Lecture notes: a helical minibinder against the ATP synthase F1 complex delta/epsilon subunit N-terminal domain

The target is the ATP synthase F1 complex delta/epsilon subunit N-terminal domain-containing protein, from Bacteria candidate phyla.

Target sequence: MAEQPRFKVKVFSPYQTFYKGTALSLSAQNATGPFDVLFNHGNFFTLISPGIVRVDTGYDTVEIEVTRGIMRVADNNVTLFANV

Starting minibinder, the first baseline: SLKELLFELYESIEKYAEEKGGKNKEFQDRLIIGFAALVMGEPEVVGRIIDPANPDKKITAKEFFKIAKKEFKDSPKILKLIEEFEKEYLKEN

This is the structural model for those sequences.
């Protein structure tokens, strides 16, 4: 069975870090609707619509309710700057 | 900090867009993402963020701030936040 590749995720606000680690997948939403991020996702920079951002760590699911956010995806890194 | 100013700008621009009935919201959203790119140390992507039809066009952070000030010229609150962001950004860059 092939190992699922992982990417790095950091979710934070100006005041605290909500998650820093690796993930198998991340799900979120923007103005066009829901989307998923997996390993080798193309470069992407978006505003995040209010809702739950879900990070599948392979061990558990981290859920972060976001009222507004900005997400950058590049080079197998996801940075989400969020207000909750 | 730049991160705090980013969220103040984000919130203020969202309120401004709602007050204007969403008339230029797509461009205003791109300006928010442009500020975020500066916070993340990626000034080189700002040009294609705010003008995706011309992805090879480069703009400086200084040009970006001028563009943002022009868009929000009738909001003293947003203009002040842009000026504060610019001042803080130049300390680091």

The structures and outcomes below were all computed by a structural model, not measured; they are likely but unverified.

The first design carried Ala36→Met. Ala36 sat on the binder's helix 2, where its small side chain touched Phe45 and Ile70 of the target. The mutation ranked far worse than the baseline, which stayed unchanged. The model could not place the mutant on the target with confidence, so there were no new contacts to read. Methionine is much larger than alanine, and this close-fitting spot probably had no room for it.

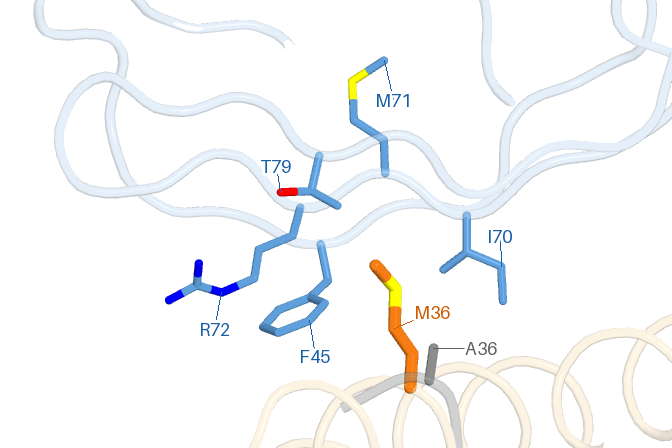
Binder mutation Ala36→Met beside target residues Phe45, Ile70, Met71, Arg72 and Thr79, with the old side chain in gray, the new one in orange and the target's residues in blue. These views use one predicted model apiece and draw its polar contacts as dashes; a bond that most other predictions lack is treated as absent in the text.

The next design tested Tyr10→Gln on helix 1. Tyr10 lay against target Leu47, Arg68, Gly69 and Ile70, and its side chain hydrogen-bonded to the backbone of Gly69. The mutation was predicted to diminish binding severely, and the baseline was kept. Gln10 still met Arg68 and Ile70, but the hydrogen bond was gone, and so were contacts made by the binder's Lys3, Ile32 and Ala36. Glutamine has no aromatic ring, which likely left the nonpolar part of this site poorly covered.

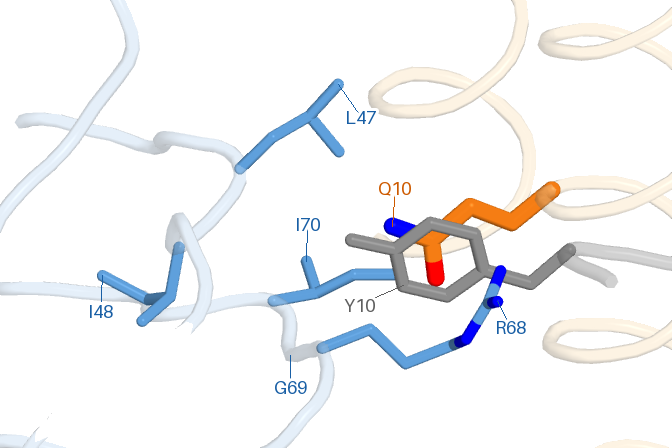
Binder mutation Tyr10→Gln, shown with target residues Leu47, Ile48, Arg68, Gly69 and Ile70.

Asp29→Glu followed, on helix 2, where Asp29 rested against target Leu47. This design scored far below the baseline and was not carried forward. Glu29 kept both the negative charge and the contact with Leu47, while Ala36, elsewhere on the binder, lost its contact with target Phe45. The extra length of glutamate may have disturbed the packing nearby, but the contacts alone do not account for so large a drop.

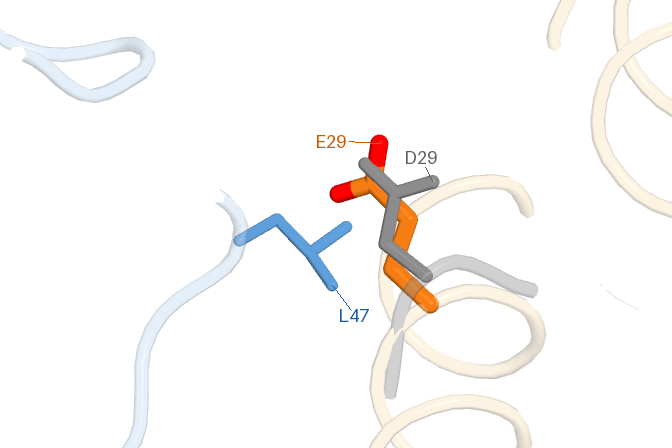
Binder mutation Asp29→Glu, shown with target residue Leu47.

Leu6→Met exchanged one nonpolar side chain for another on helix 1. Leu6 packed against Ile70 and Phe81 of the target. The mutation was predicted to be harmful, though less so than those before it, and the baseline did not change. Met6 touched the same two target residues, so the listed contacts do not explain the loss.

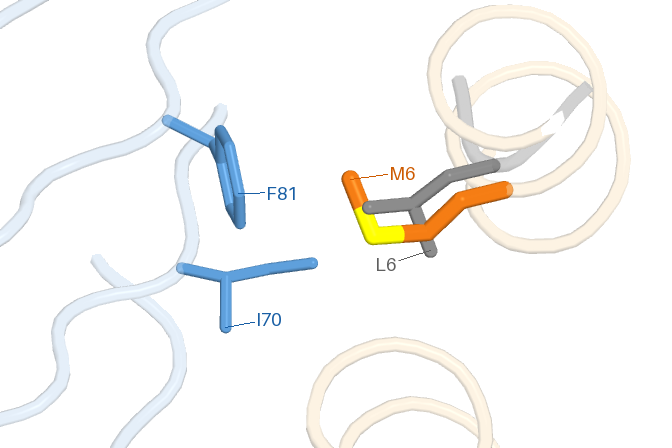
Binder mutation Leu6→Met, shown with target residues Ile70 and Phe81.

Glu4→Asp shortened an acidic side chain near the start of helix 1. Glu4 had touched Pro14 and Tyr15 in a loop of the target. The design ranked far worse, and Glu4 stayed in the baseline. No reliable placement of the mutant came out of the model. Aspartate keeps the charge but has less reach, so the shorter side chain may have met this loop less well.

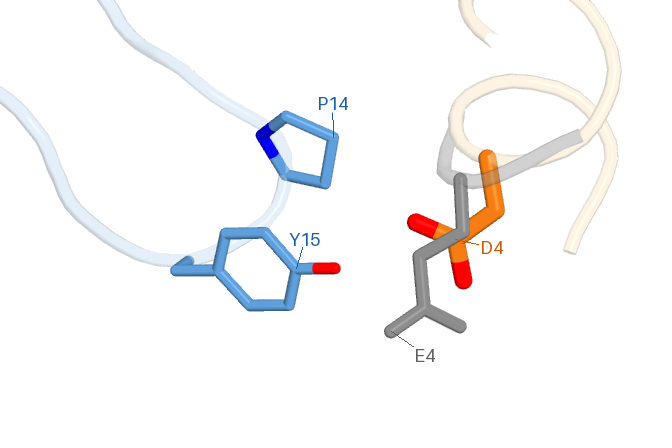
Binder mutation Glu4→Asp, shown with target residues Pro14 and Tyr15.

Asp29→Arg returned to the helix 2 position next to target Leu47, this time reversing the charge. It was predicted to be strongly damaging, and Asp29 was retained. Again the model gave no trustworthy pose. Arginine is both larger than aspartate and opposite in charge. Since Glu29 had also fared badly with its charge intact, size may matter here as well as charge.

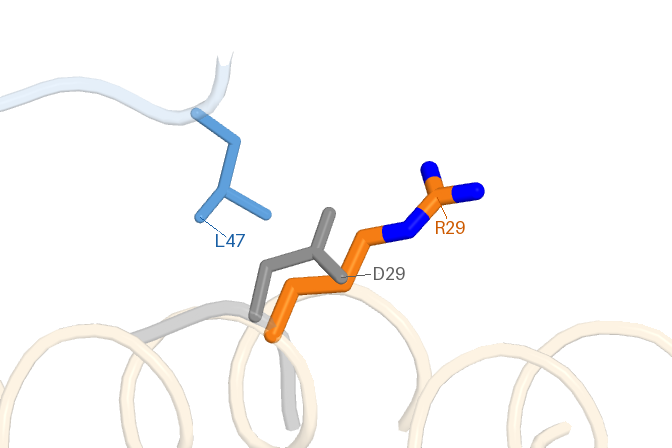
Binder mutation Asp29→Arg, laid onto the earlier design's pose, with target residue Leu47.

Lys3→Gln removed a positive charge from helix 1. Lys3 lay along target Phe12 and Pro14. This design scored below the baseline, which was left as it was. Gln3 still reached Pro14 but no longer Phe12, and the binder's Ile32 lost its contact with target Leu47. Glutamine is shorter than lysine, which plausibly explains the lost reach to Phe12.

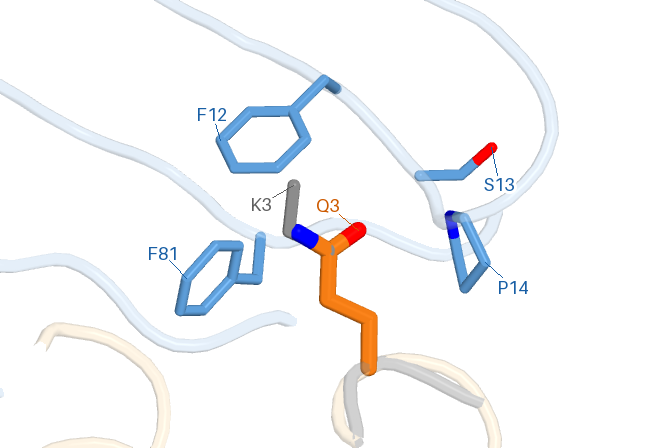
Binder mutation Lys3→Gln, shown with target residues Phe12, Ser13, Pro14 and Phe81.

Phe7→Tyr added a hydroxyl group to a central residue of helix 1. Phe7 touched target Pro14, Arg68, Phe81, Ala82 and Asn83. With Glu4 still present, the mutation was predicted to diminish binding greatly, so Phe7 remained. The mutant could not be positioned with confidence. One possible reason is that the added polar group was poorly accommodated in a largely nonpolar contact.

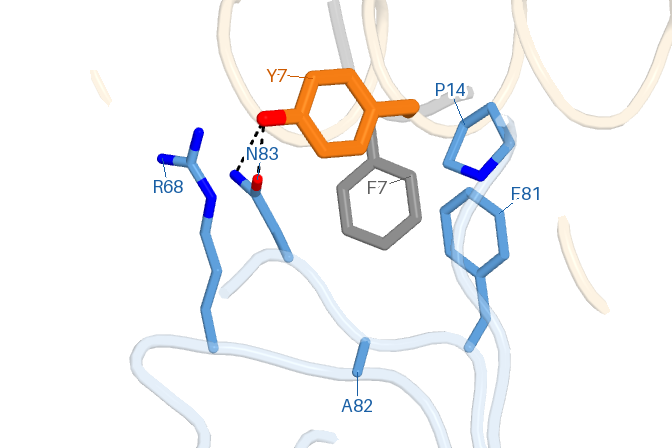
Binder mutation Phe7→Tyr, shown with target residues Pro14, Arg68, Phe81, Ala82 and Asn83.

Glu4→Val replaced the acidic side chain facing target Pro14 and Tyr15 with a small nonpolar one. This design ranked better than the baseline and became the new one, so every later design carried Val4. Val4 touched Pro14 but not Tyr15. A nonpolar side chain probably suits proline better than a charged one does, and here that seems to have outweighed the lost contact.

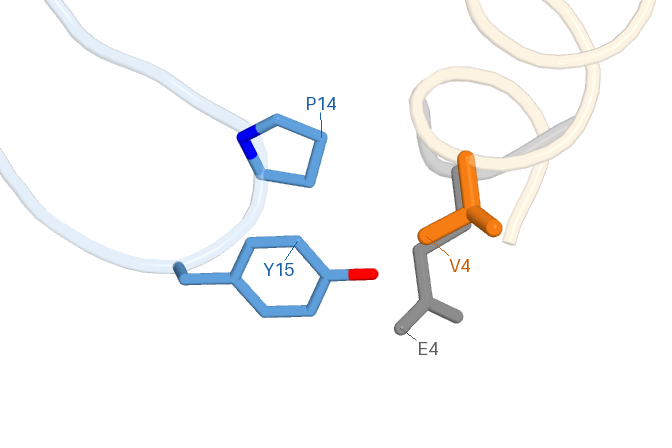
Binder mutation Glu4→Val, shown with target residues Pro14 and Tyr15.

On the Val4 baseline, Glu42→Val changed a loop residue that formed a salt bridge with target Arg72. The design scored far below the baseline, and Glu42 was kept. Val42 still lay against Arg72 but could not pair with its charge, and that loss is the likely cause.

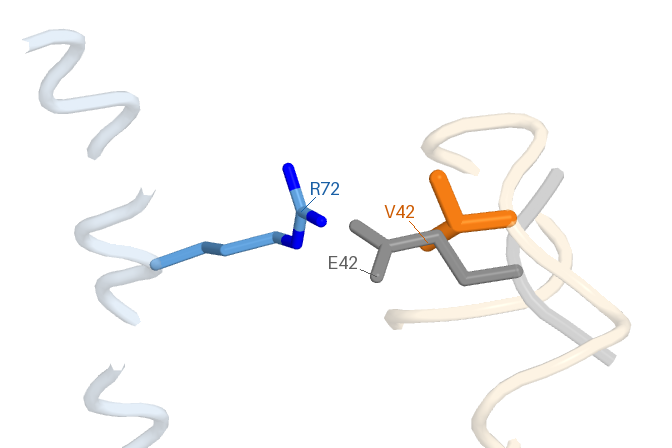
Binder mutation Glu42→Val, shown with target residue Arg72.

Glu42→Asp kept the negative charge opposite target Arg72 on a shorter side chain. It too was predicted to be highly damaging, and the baseline stood. Asp42 retained the salt bridge and Lys3 gained a contact with target Phe81, but Ala36 and Ile49 of the binder both let go of target Phe45. Perhaps the shorter acid could hold Arg72 only at the expense of packing elsewhere.

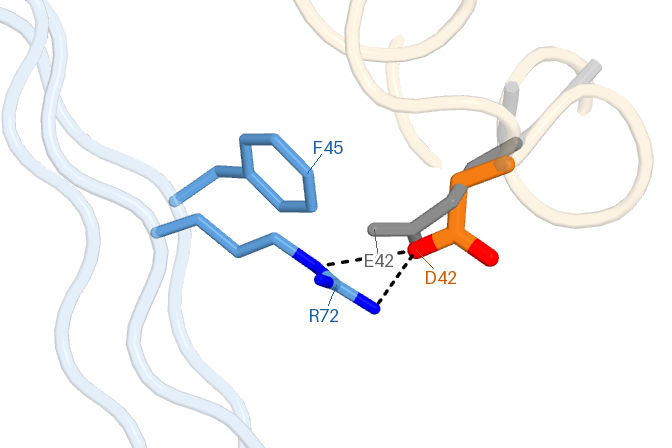
Binder mutation Glu42→Asp, shown with target residues Phe45 and Arg72.

Phe7→Tyr was then tried again, now beside Val4. Phe7 had the same five target contacts as before: Pro14, Arg68, Phe81, Ala82 and Asn83. This time the mutation was predicted to be tolerated, ranking about level with the baseline, and Phe7 was kept. The side chain of Tyr7 hydrogen-bonded to the backbone of target Phe12 and Ala82 and also touched Ser13, but it lost Arg68. Around it, Glu14 packed against Arg68 and Ile32 gained Ile70, while Lys3 lost Pro14 and Glu11 lost Arg68. The new hydrogen bonds may have roughly paid for the lost contacts.

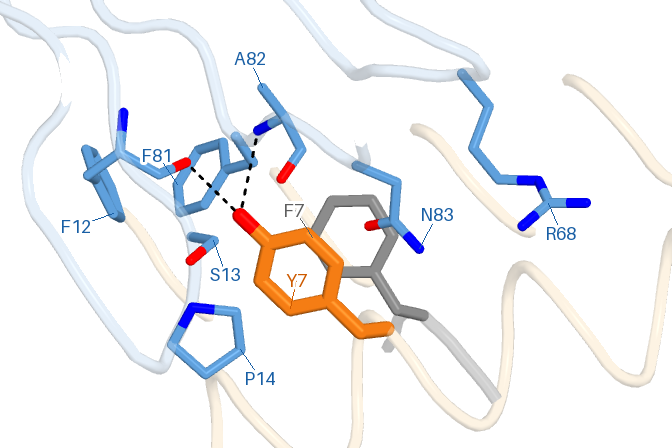
Binder mutation Phe7→Tyr beside Val4, shown with target residues Phe12, Ser13, Pro14, Arg68, Phe81, Ala82 and Asn83.

Phe7→Ile put a smaller, branched side chain at the same position, against the same five target residues. It ranked far worse, and Phe7 remained. Ile7 kept Pro14, Phe81 and Asn83 but lost Arg68 and Ala82. Lys3 gained Phe81, while Ala36, Val39 and Met40 each lost a target contact. Isoleucine was probably too short to fill the space left by the ring.

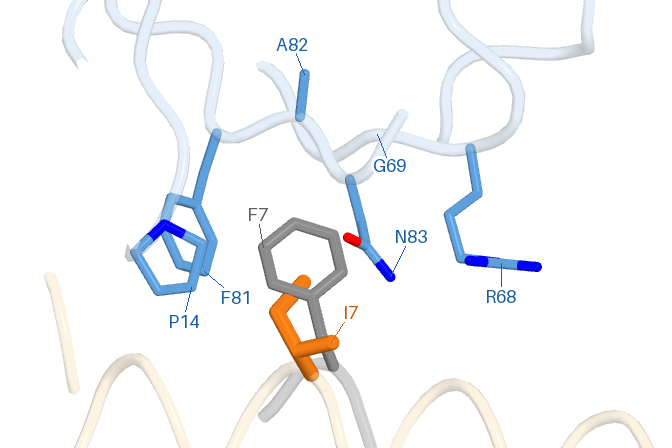
Binder mutation Phe7→Ile, shown with target residues Pro14, Arg68, Gly69, Phe81, Ala82 and Asn83.

Ile33→Leu made a conservative swap on helix 2, where Ile33 packed against target Phe45, Thr46 and Leu47. It was predicted to be harmless, scoring about the same as the baseline, which kept Ile33. Leu33 touched the same three residues, as expected for a nonpolar side chain of equal size.

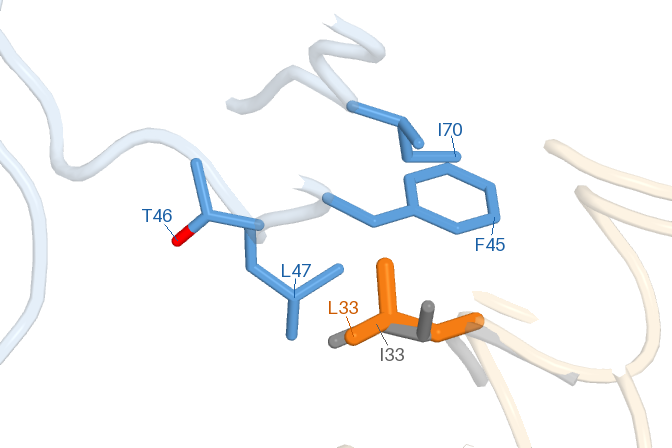
Binder mutation Ile33→Leu, shown with target residues Phe45, Thr46, Leu47 and Ile70.

Val4→His placed a polar ring where Val4 met target Pro14. The mutation was predicted to be harmful, and Val4 stayed. His4 touched Tyr15 as well as Pro14, so the extra contact did not help. Histidine's greater polarity is a plausible reason.

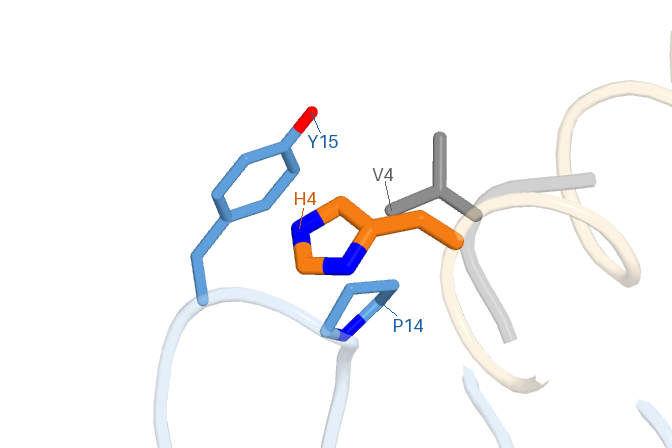
Binder mutation Val4→His, shown with target residues Pro14 and Tyr15.

Phe7→Met exchanged the aromatic ring for a long, flexible nonpolar chain, at the position touching target Pro14, Arg68, Phe81, Ala82 and Asn83. It was predicted to boost binding, and Met7 joined Val4 in the baseline. Met7 kept Pro14, Arg68 and Ala82 but gave up Phe81 and Asn83. Meanwhile Lys3 gained Phe81 and Ile32 gained Ile70. Methionine's flexibility may have let neighboring side chains settle closer.

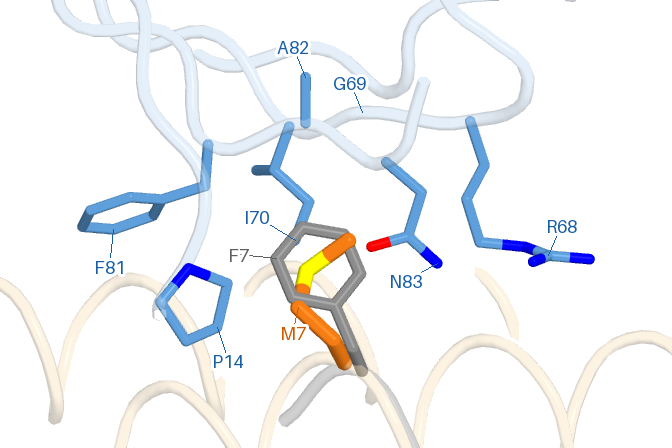
Binder mutation Phe7→Met, shown with target residues Pro14, Arg68, Gly69, Ile70, Phe81, Ala82 and Asn83.

The best design overall therefore carried Glu4→Val + Phe7→Met, and it was predicted to rank far better than the starting binder. Its sequence is: SLKVLLMELYESIEKYAEEKGGKNKEFQDRLIIGFAALVMGEPEVVGRIIDPANPDKKITAKEFFKIAKKEFKDSPKILKLIEEFEKEYLKEN

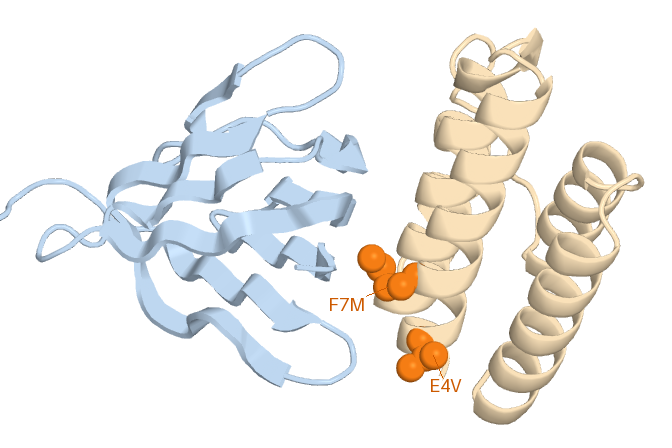
The whole final complex, with the target in pale blue, the binder in pale orange and the side chains that differ from the start as orange spheres.

What does this target want from a binder? The predictions favor a small nonpolar residue at position 4, against target Pro14; acidic and polar replacements there scored lower. Position 7 favors a long nonpolar side chain, with methionine ahead of phenylalanine and isoleucine poor. Tyrosine there was tolerated only beside Val4, and methionine was tried only in that setting. Tyr10 looks worth keeping for its ring and its hydrogen bond to Gly69, as does Glu42 for its salt bridge with Arg72, where even aspartate fell short. Ala36 should stay small near Phe45 and Ile70. Position 33 accepts either isoleucine or leucine. Lys3, Leu6 and Asp29 also did best unchanged, though for Leu6 and Asp29 the reason remains unclear. The main things to avoid are bulk at position 36, loss of the acid facing Arg72, and the assumption that a similar side chain, or one more contact, must be an improvement.